# Mutating an antibody Fv against pseudoazurin

The surface this antibody covered on pseudoazurin, from Alphaproteobacteria, was mostly loops with a little helix. Lysines and arginines lay around a greasier patch of methionine, proline and isoleucine.

Target sequence: MSHPITRRTALVTVAASALLAALPRQTLAATTHEIQMLNQHPDDRKLKMVFYPRIVVAEPGDTISFVATDKGHNSQSVDGMAPEGAEGWKGKINAAVEVTLDKPGFYGFQCAPHAAMGMVGLVIVKGEGMMDNLDAAKAVKQRGKAEGAWNDIWAEFEGMDLGA

Starting Fv: VH: QVQLQESGPGLVKPSQTLSLTCSFSGFSLEDDSKPFGWIRQPSGKGLEWLAHIDWDDDTYYNPSLKSRLTISKDTSKNQVSLKITSVTAADTAVYFCARGIYNSGPDLDWGQGTLVTVSS VL: DIQMTQSTSSLSASVGDRVTITCRASQDIDDFVSWYQQKPGKAVKLLIYYADVLESGVPSRFSGSGSGTDYTLTISSLQQEDFATYFCLQDHSTVLTFGQGTKLEIK

Structure prediction before any mutation:
């Protein structure tokens, strides 16, 4: 049943709000960002084989939770799309993945079987030095429909106001 | 249940065009996220991939046959079709349609196949 | 084009045996390989996708392994119903190629 999805979102929001109210402003609790692995985008039926959302803006120490919503997908790092010294991840097919990201910068991820179909995404961890790996990340060679998907992701990033 | 059913002429004369249709039940082609393909198997031989078409209508063909092949999709009829021009006896085979053949993923469905004989 | 070679065209084994079927790619295919079972008069059945992921409903006696250019399908304890022809398929590129097939015969 779809009951847990709606209640999960509301519960997390309420719990996070209560916790934030109890903390000093500069020591806010880390956030968990959920990314679903889907056969079809929930808001645009033309988009198939997607991470939802495909771009996440996070703070250092936040957790990214990849949810195996539909069968046949994984989440793994894109080689060359991570801050220097950051550890990558490679989830098994059909498995949920949780990763905690501490270093500011650009973290590319993909579904290995579906990357050439455009199943890719980006985590942007804000902070000092975050721009250091941008040029290297944008230079990674892509295949098939991934090339267009990354062009769209980088264009979307360029339109963001991240409070710079 | 997902079902795929091939339909073809049975017998085709050399030099003619072979037309095949795959009809689907148990899902809507308009809403589907999987590629659809055609594969053939000559009697006593292995499987040979012919073509596939994805959800946004990009098409891919076996390079050795590309000049003779056309794959198409008709979402209003819930069908995928294949045409092979200028057939010869070498095109005699069982022809299969398949859902998910180019997916590196789960839930692949094949039809039962339809025999096409090219004979004068 | 990427060539897929199944070096054994026919294999005989007894019920209960462990059977391995090998497929070699002409180049690194990065786990983009699937294994299929074909029985006379029946639809082709997916067993393993992405090198080692078992398809839903396929008995756990089937498994896949390998990396790079060399991939293996294993049946850990052969059953009477496993008489069939087994194919590998690569989909590393948009040009798909099957192995030649291995016919497994049960005594």
């Amino acid at each position: 049943m779809s009951h847990p999805i709606t209640r999960r979102t509301a519960l997390v929001t309420v719990a996070a709000s209560a916790l934030l109210a109890a903390l000093p402003r500069q020591t806010l609790a880390a956030t968990t960002h959920e990314i679903q692995m889907l056969n079809q985008h929930p808001d645009d039926r033309k988009l198939k084989m997607v991470f939802y959302p495909r771009i996440v803006v996070a703070e250092p120490g936040d957790t990214i939770s990849f949810v195996a919503t539909d069968k046949g997908h994984n989440s793994q790092s894109v080689d060359g799309m991570a801050p220097e010294g950051a550890e990558g991840w490679k989830g098994k097919i059909n498995a949920a993945v949780e990763v905690t990201l501490d270093k500011p910068g650009f973290y590319g991820f993909q579904c290995a079987p579906h990357a050439a179909m455009g199943m890719v995404g980006l985590v942007i961890v804000k902070g000092e030095g975050m721009m250091d790996n941008l040029d290297a990340a944008k230079a990674v060679k892509q295949r098939g429909k991934a090339e267009g998907a990354w062009n769209d992701i980088w264009a979307e990033f360029e339109g963001m106001d991240l409070g710079a | 249940q997902v079902q795929l059913q091939e339909s073809g002429p049975g017998l085709v004369k050399p030099s003619q065009t072979l037309s095949l249709t795959c009809s689907f039940s148990g899902f809507s082609l308009e809403d589907d996220s999987k590629p659809f393909g055609w594969i053939r198997q000559p009697s006593g031989k292995g499987l040979e991939w012919l073509a596939h078409i994805d959800w946004d209508d990009d098409t891919y063909y076996n390079p050795s046959l590309k000049s003779r092949l056309t794959i198409s999709k008709d979402t209003s009829k819930n069908q995928v079709s294949l045409k092979i021009t200028s057939v010869t006896a070498a095109d005699t085979a069982v022809y299969f349609c398949a859902r998910g053949i180019y997916n590196s993923g789960p839930d692949l469905d094949w039809g039962q196949g339809t025999l096409v004989t090219v004979s004068s | 084009d990427i060539q897929m070679t199944q070096s054994t065209s026919s294999l005989s084994a007894s019920v209960g045996d462990r059977v391995t079927i090998t497929c070699r790619a002409s180049q690194d295919i990065d786990d983009f390989v699937s294994w299929y079972q074909q029985k006379p008069g029946k639809a082709v059945k997916l067993l393993i996708y992405y090198a080692d992921v078992l398809e839903s409903g396929v008995p756990s006696r089937f498994s896949g392994s390998g990396s790079g250019t060399d991939y293996t399908l294993t049946i850990s304890s052969l059953q009477q119903e496993d008489f069939a022809t087994y194919f590998c398929l690569q989909d590393h590129s948009t040009v798909l190629t099957f192995g030649q097939g291995t016919k497994l015969e049960i005594k």

Nothing was measured in a lab, so every structure and outcome here came from computation. Binder residues are marked HC (heavy chain) or LC (light chain), and unmarked residues belong to the target. Numbering runs sequentially along each chain rather than following an antibody scheme. Each candidate was built on the current lead, initially the starting Fv, and compared with it.

## HC N103→Q, LC V53→L and LC V95→H

Together, HC N103→Q, LC V53→L and LC V95→H badly hurt predicted binding. HC N103 had made a backbone hydrogen bond with H114, LC V53 had rested against I93, and LC V95 had had no stable contact. The candidate had no reliable docked position, so its new contacts were unknown.

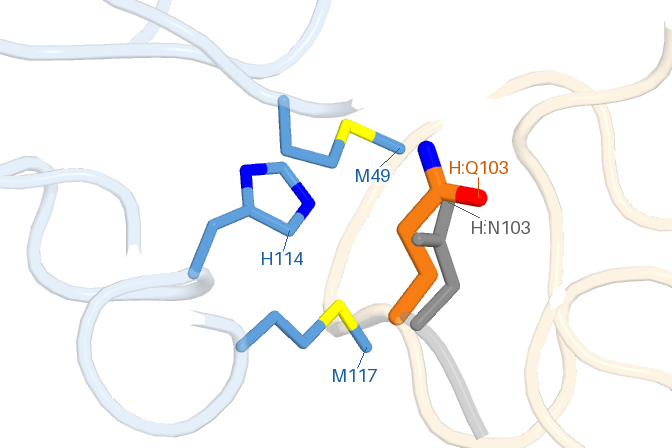
HC N103→Q near M49, H114 and M117, with the old side chain gray, the new one orange and target residues blue. Here and below, any dashes link polar atoms that lie close in one sampled model; the text counts only contacts that most of the models share.

## HC D31→L, HC P35→S and HC P106→L

With HC D31→L, HC P35→S and HC P106→L, the Fv was predicted to be a much looser partner and could not be placed confidently. HC D31 had formed a salt bridge with R45, which leucine cannot do, and HC P106 had sat against K71 and G72. Losing the charge or the proline's rigidity may have mattered. HC P35 had made no consistent contact.

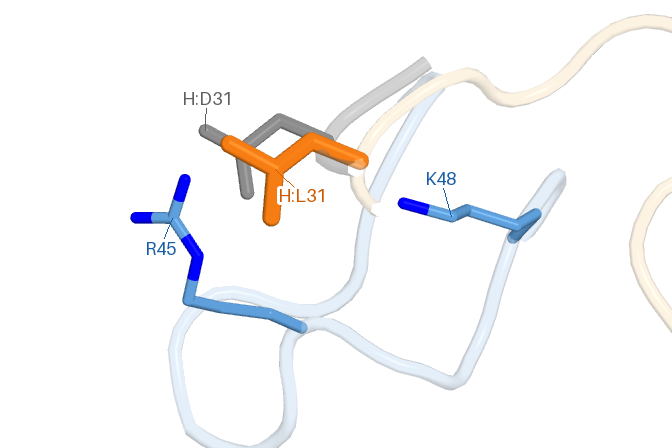
HC D31→L beside R45 and K48.

## HC Y102→F

The HC Y102→F mutation sharply weakened modelled binding. The tyrosine had packed against M117, whereas phenylalanine only grazed it, and a new contact between LC F32 and R143 did not compensate. The hydroxyl may have helped seat the ring, although the contacts did not show how.

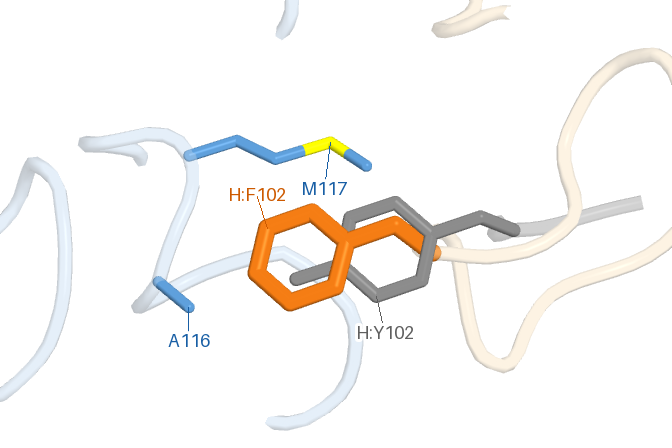
HC Y102→F beside A116 and M117.

## HC D31→S, HC S33→R and HC D56→Y

Judged against the current lead, HC D31→S, HC S33→R and HC D56→Y gave greatly diminished predicted binding, with no dependable pose. The aspartates had paired with R45 and K145, while HC S33 had nestled against N39 and K48. Removing acids and adding arginine plausibly clashed with this positively charged surface.

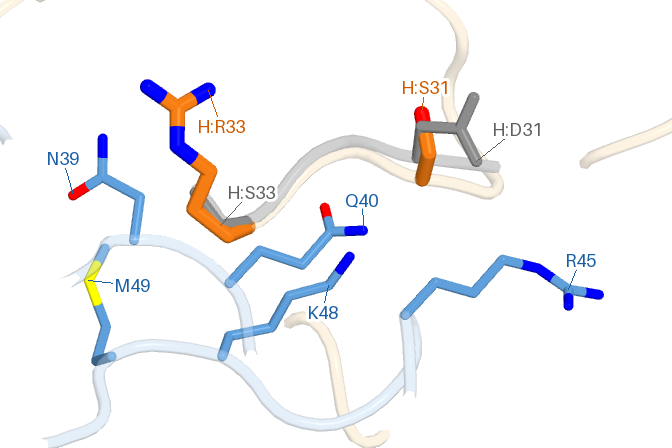
HC S33→R and HC D31→S near N39, R45 and K48.

## LC Y49→W, LC Y50→F and LC H92→N

Incorporating LC Y49→W, LC Y50→F and LC H92→N reduced expected affinity steeply and left the docking uncertain. LC Y49, a framework residue, had touched I93 and hydrogen-bonded to N94. LC Y50 had covered I93, A112 and P113, while LC H92 had only brushed R143. Keeping aromatic rings was not enough in this combination.

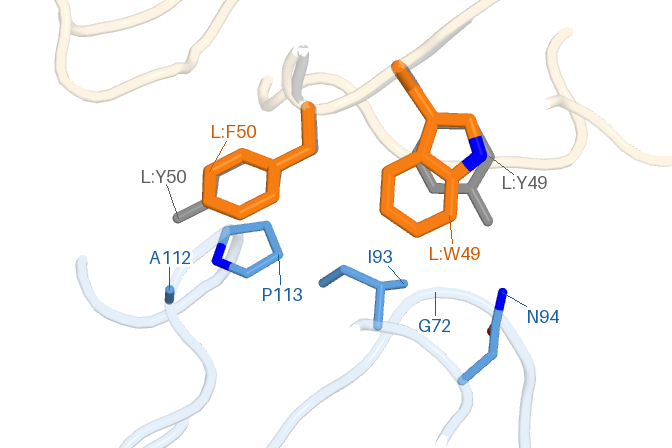
LC Y50→F and LC Y49→W, overlaid on the earlier pose, near I93, N94 and P113.

## HC S33→I, HC D58→E and LC Y49→F

By the model's reckoning, the candidate with HC S33→I, HC D58→E and LC Y49→F was a far weaker binder, with no trustworthy pose. Isoleucine added bulk beside K48, glutamate lengthened an acid that had paired with K145, and phenylalanine lacked the hydroxyl for bonding to N94. Any of these could have contributed.

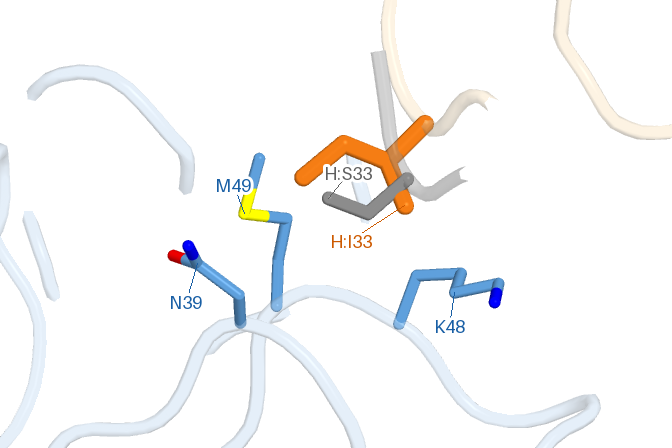
HC S33→I near N39, K48 and M49.

## HC Y60→K, HC Y102→W and LC S56→F

Combining HC Y60→K, HC Y102→W and LC S56→F severely hurt computed binding, and no clear pose emerged. HC Y60 and LC S56 had only skimmed K145 and K71, respectively. The new lysine may have repelled K145, or tryptophan may have fitted M117 less well than tyrosine.

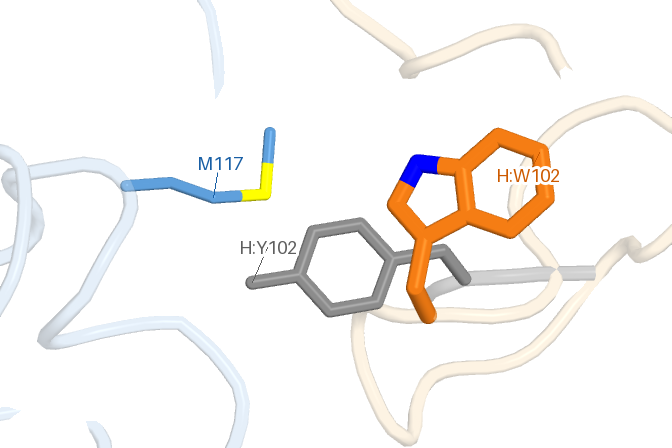
HC Y102→W beside M117.

## HC P106→E, LC F32→W and LC H92→K

Given HC P106→E, LC F32→W and LC H92→K, the Fv became a much looser predicted partner, without a credible placement. HC P106 had lain against K71 and G72, and LC F32 against P113. Possible causes included a floppier CDR-H3, an oversized ring and a positive charge facing R143.

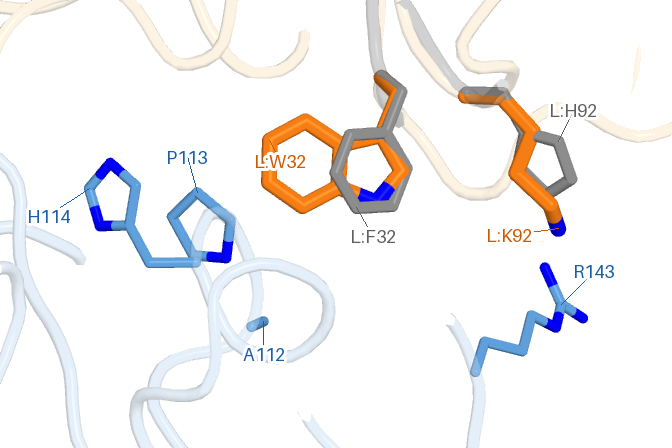
LC F32→W and LC H92→K, overlaid on the earlier pose, near P113 and R143.

## HC D56→E, LC F32→H and LC H92→Y

The mutations HC D56→E, LC F32→H and LC H92→Y helped modelled binding, and this candidate became the current lead. Where LC H92 had scarcely reached R143, tyrosine packed against it and formed hydrogen bonds, including one involving backbone. HC E56 kept the K145 salt bridge, while LC H32 traded the phenylalanine's packing on P113 for light contact with A112, P113 and R143.

A tyrosine ring can lie along an arginine while its hydroxyl bonds nearby. That made it an appealing explanation, but it was never tested alone.

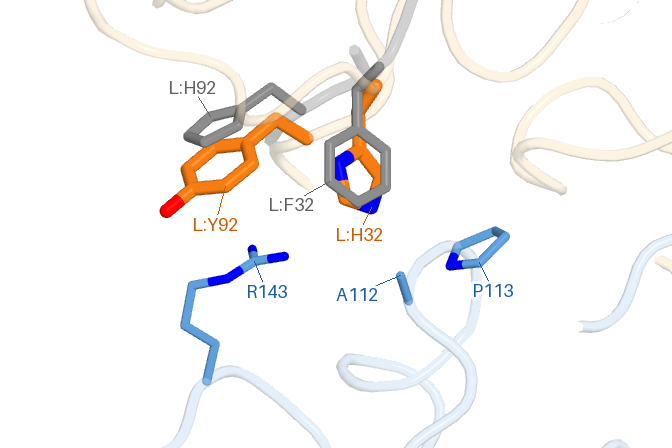
LC F32→H and LC H92→Y near A112, P113 and R143.

## HC P35→S, HC E56→D and LC V53→P

Against the current lead, HC P35→S, HC E56→D and LC V53→P improved predicted binding and were all carried forward. The restored aspartate still paired with K145, proline packed on I93 as valine had, and HC S35 remained without a stable contact. These contacts did not explain the gain, which may have come from loop shape. In this new lead, LC H32 also hydrogen-bonded to the backbone of P113.

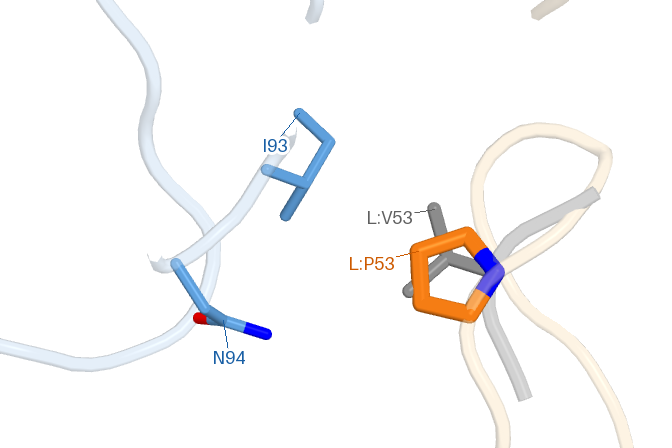
LC V53→P beside I93 and N94.

## HC D58→N, LC P53→F and LC S56→W

Introducing HC D58→N, LC P53→F and LC S56→W cut expected affinity heavily and left the pose unresolved. Asparagine could not retain the salt bridge to K145. The large rings may also have crowded CDR-L2, where small residues had met I93 and grazed K71.

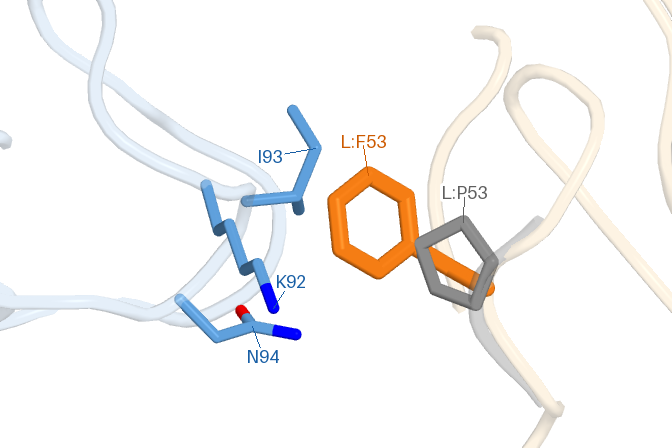
LC P53→F, overlaid on the earlier pose, near K92, I93 and N94.

## HC S104→K, HC P106→D and LC S56→V

The model rated the candidate with HC S104→K, HC P106→D and LC S56→V a much weaker binder. HC S104 had packed on P113, but lysine only brushed P113 and H114. HC D106 kept the proline's contact with K71 but lost G72, and LC V56 no longer reached K71.

The salt bridge from HC D107 to K71 also disappeared, as did the hydrogen bonds from LC H32 to P113 and LC Y49 to N94. New contacts with K46, M117 and R143 did not make up for this, suggesting a shift into a poorer fit.

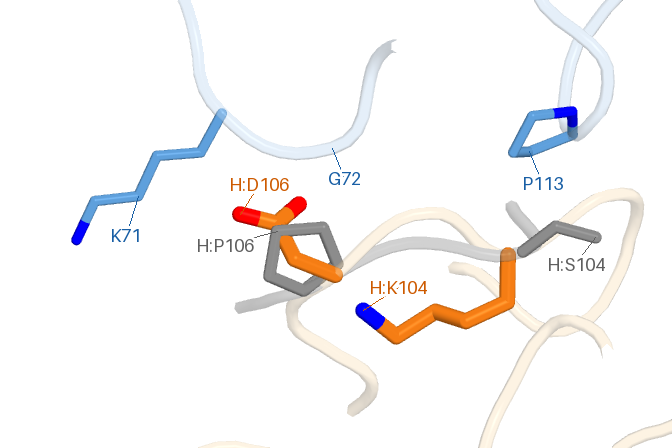
HC P106→D and HC S104→K near K71, G72 and P113.

## LC Y50→M

On its own, LC Y50→M hurt predicted binding. Methionine still packed on I93 and P113 but lost the tyrosine's contact with A112. A broad, rigid ring probably covered this nonpolar patch better than a narrow, flexible chain.

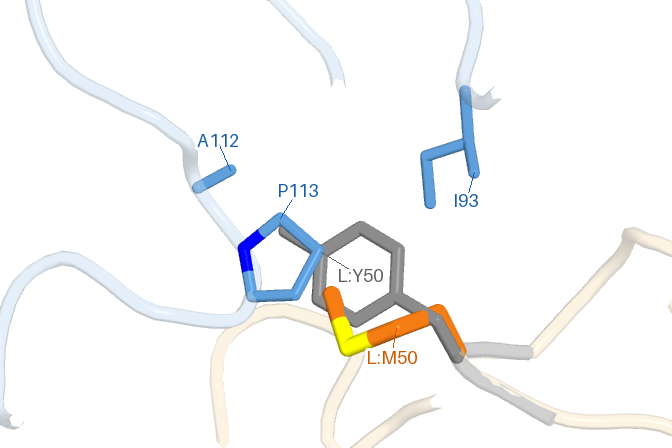
LC Y50→M beside I93, A112 and P113.

## HC S33→R, HC D56→F and LC Y50→D

Carrying HC S33→R, HC D56→F and LC Y50→D, the Fv was modelled as a far looser partner with no convincing pose. Arginine brought positive charge to where serine had touched K48, and phenylalanine removed a salt bridge to K145. Aspartate put a charge against the nonpolar I93, A112 and P113. Each was a plausible mismatch.

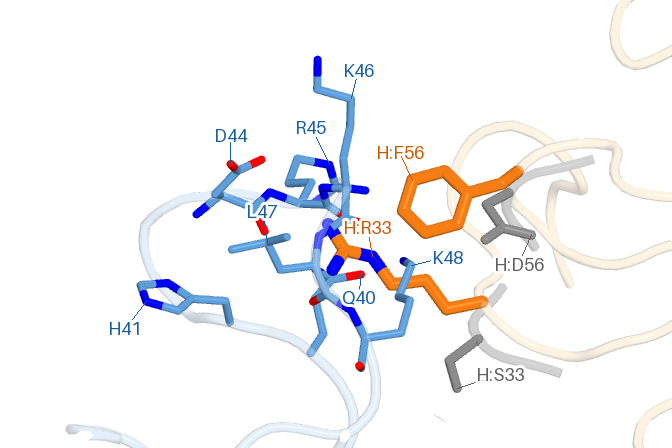
HC S33→R and HC D56→F, overlaid on the earlier pose, near R45, K46 and K48.

## HC W55→M

The HC W55→M mutation helped computed binding and joined the current lead. Tryptophan had packed on K48 and M117, whereas methionine kept K48 and exchanged M117 for M49. Its slim, flexible chain probably settled more easily against the lysine's hydrocarbon stem and the neighboring methionine. As the only mutation, it could take the credit.

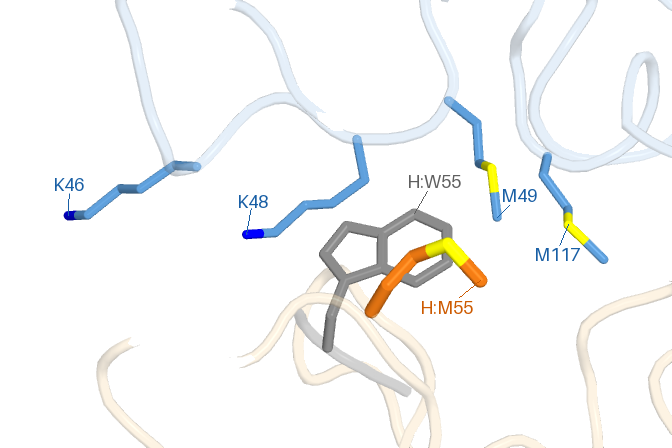
HC W55→M near K48, M49 and M117.

## HC S33→A, HC L108→D and LC P53→V

Relative to the current lead, HC S33→A, HC L108→D and LC P53→V greatly diminished predicted binding. Alanine packed on K48, which serine had only grazed along with Q40. Valine retained the I93 contact, and neither residue at HC 108 steadily touched the target. However, LC H32 lost both its packing and its hydrogen bond with P113, suggesting an indirect disturbance whose source was unclear.

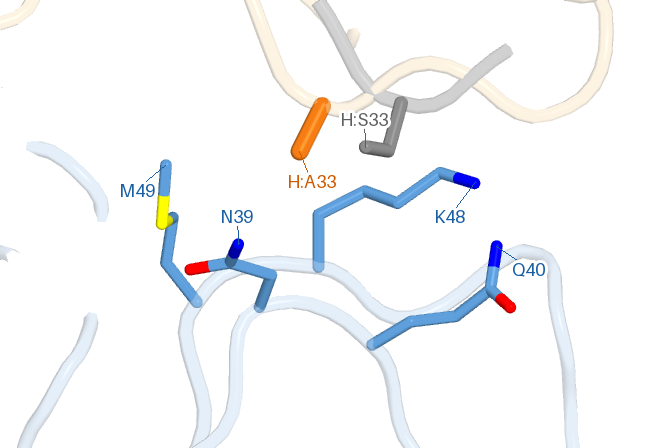
HC S33→A near Q40, K48 and M49.

## HC D54→R, HC D56→N and LC Y49→L

Adding HC D54→R, HC D56→N and LC Y49→L lowered expected affinity drastically, and the complex could not be placed reliably. Both aspartates had paired with K145, so reversing one charge and neutralizing the other probably undermined that attraction. Leucine also could not reproduce the tyrosine's hydrogen bond to N94.

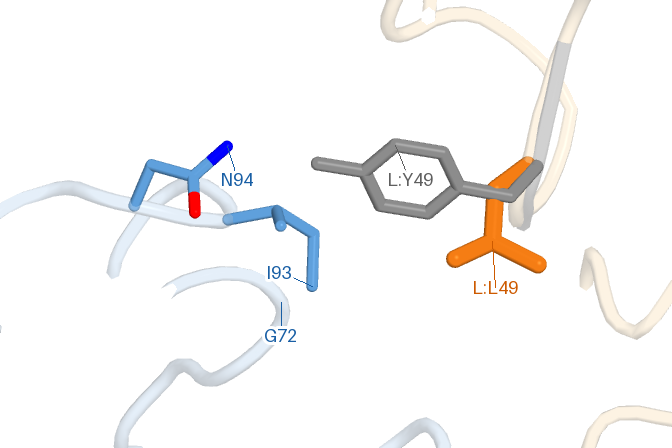
LC Y49→L, overlaid on the earlier pose, near G72, I93 and N94.

## The overall best design

The best design was the lead that emerged from HC W55→M. It also carried HC P35→S, LC F32→H, LC V53→P and LC H92→Y. Its predicted binding was far better than that of the starting Fv, and its interface was modelled with confidence.

Final Fv: VH: QVQLQESGPGLVKPSQTLSLTCSFSGFSLEDDSKSFGWIRQPSGKGLEWLAHIDMDDDTYYNPSLKSRLTISKDTSKNQVSLKITSVTAADTAVYFCARGIYNSGPDLDWGQGTLVTVSS VL: DIQMTQSTSSLSASVGDRVTITCRASQDIDDHVSWYQQKPGKAVKLLIYYADPLESGVPSRFSGSGSGTDYTLTISSLQQEDFATYFCLQDYSTVLTFGQGTKLEIK

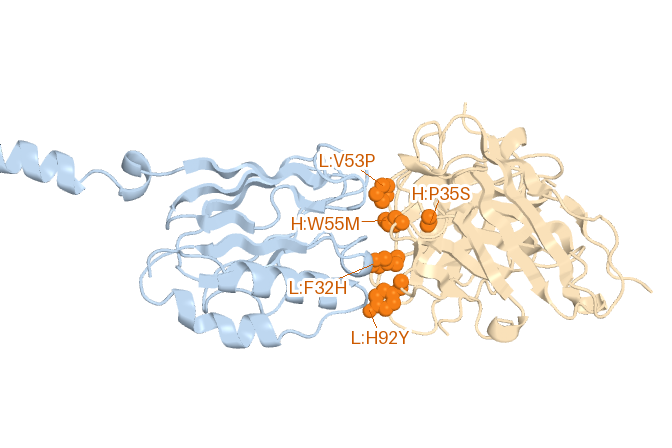
The whole final complex, with the target pale blue, the binder pale orange and side chains that differ from the start as orange spheres.

## What this target wants from a binder

The predictions favored acids facing the basic residues: HC D31 at R45, HC D107 at K71, and HC D54, HC D56 and HC D58 around K145. Glutamate also kept the salt bridge at HC 56.

Single mutations gave the clearest evidence on packing. They favored tyrosine over phenylalanine at HC 102 against M117, and tyrosine over methionine at LC 50 across I93, A112 and P113. At HC 55, methionine against K48 and M49 did better than tryptophan.

The best model also used LC Y92 against R143, LC Y49 to bond with N94, and LC H32 to bond with the P113 backbone. Backbone hydrogen bonds linked HC D32 with K48 and HC N103 with H114. Compact residues completed the fit, with HC S104 on P113, HC P106 on K71 and G72, and LC P53 on I93.

The predictions argued against removing the acids, adding positive charge near the target's lysines and arginines, or putting bulk at HC 33, HC 104 or LC 53. Those warnings came from combined mutations, so they are less certain for any one position.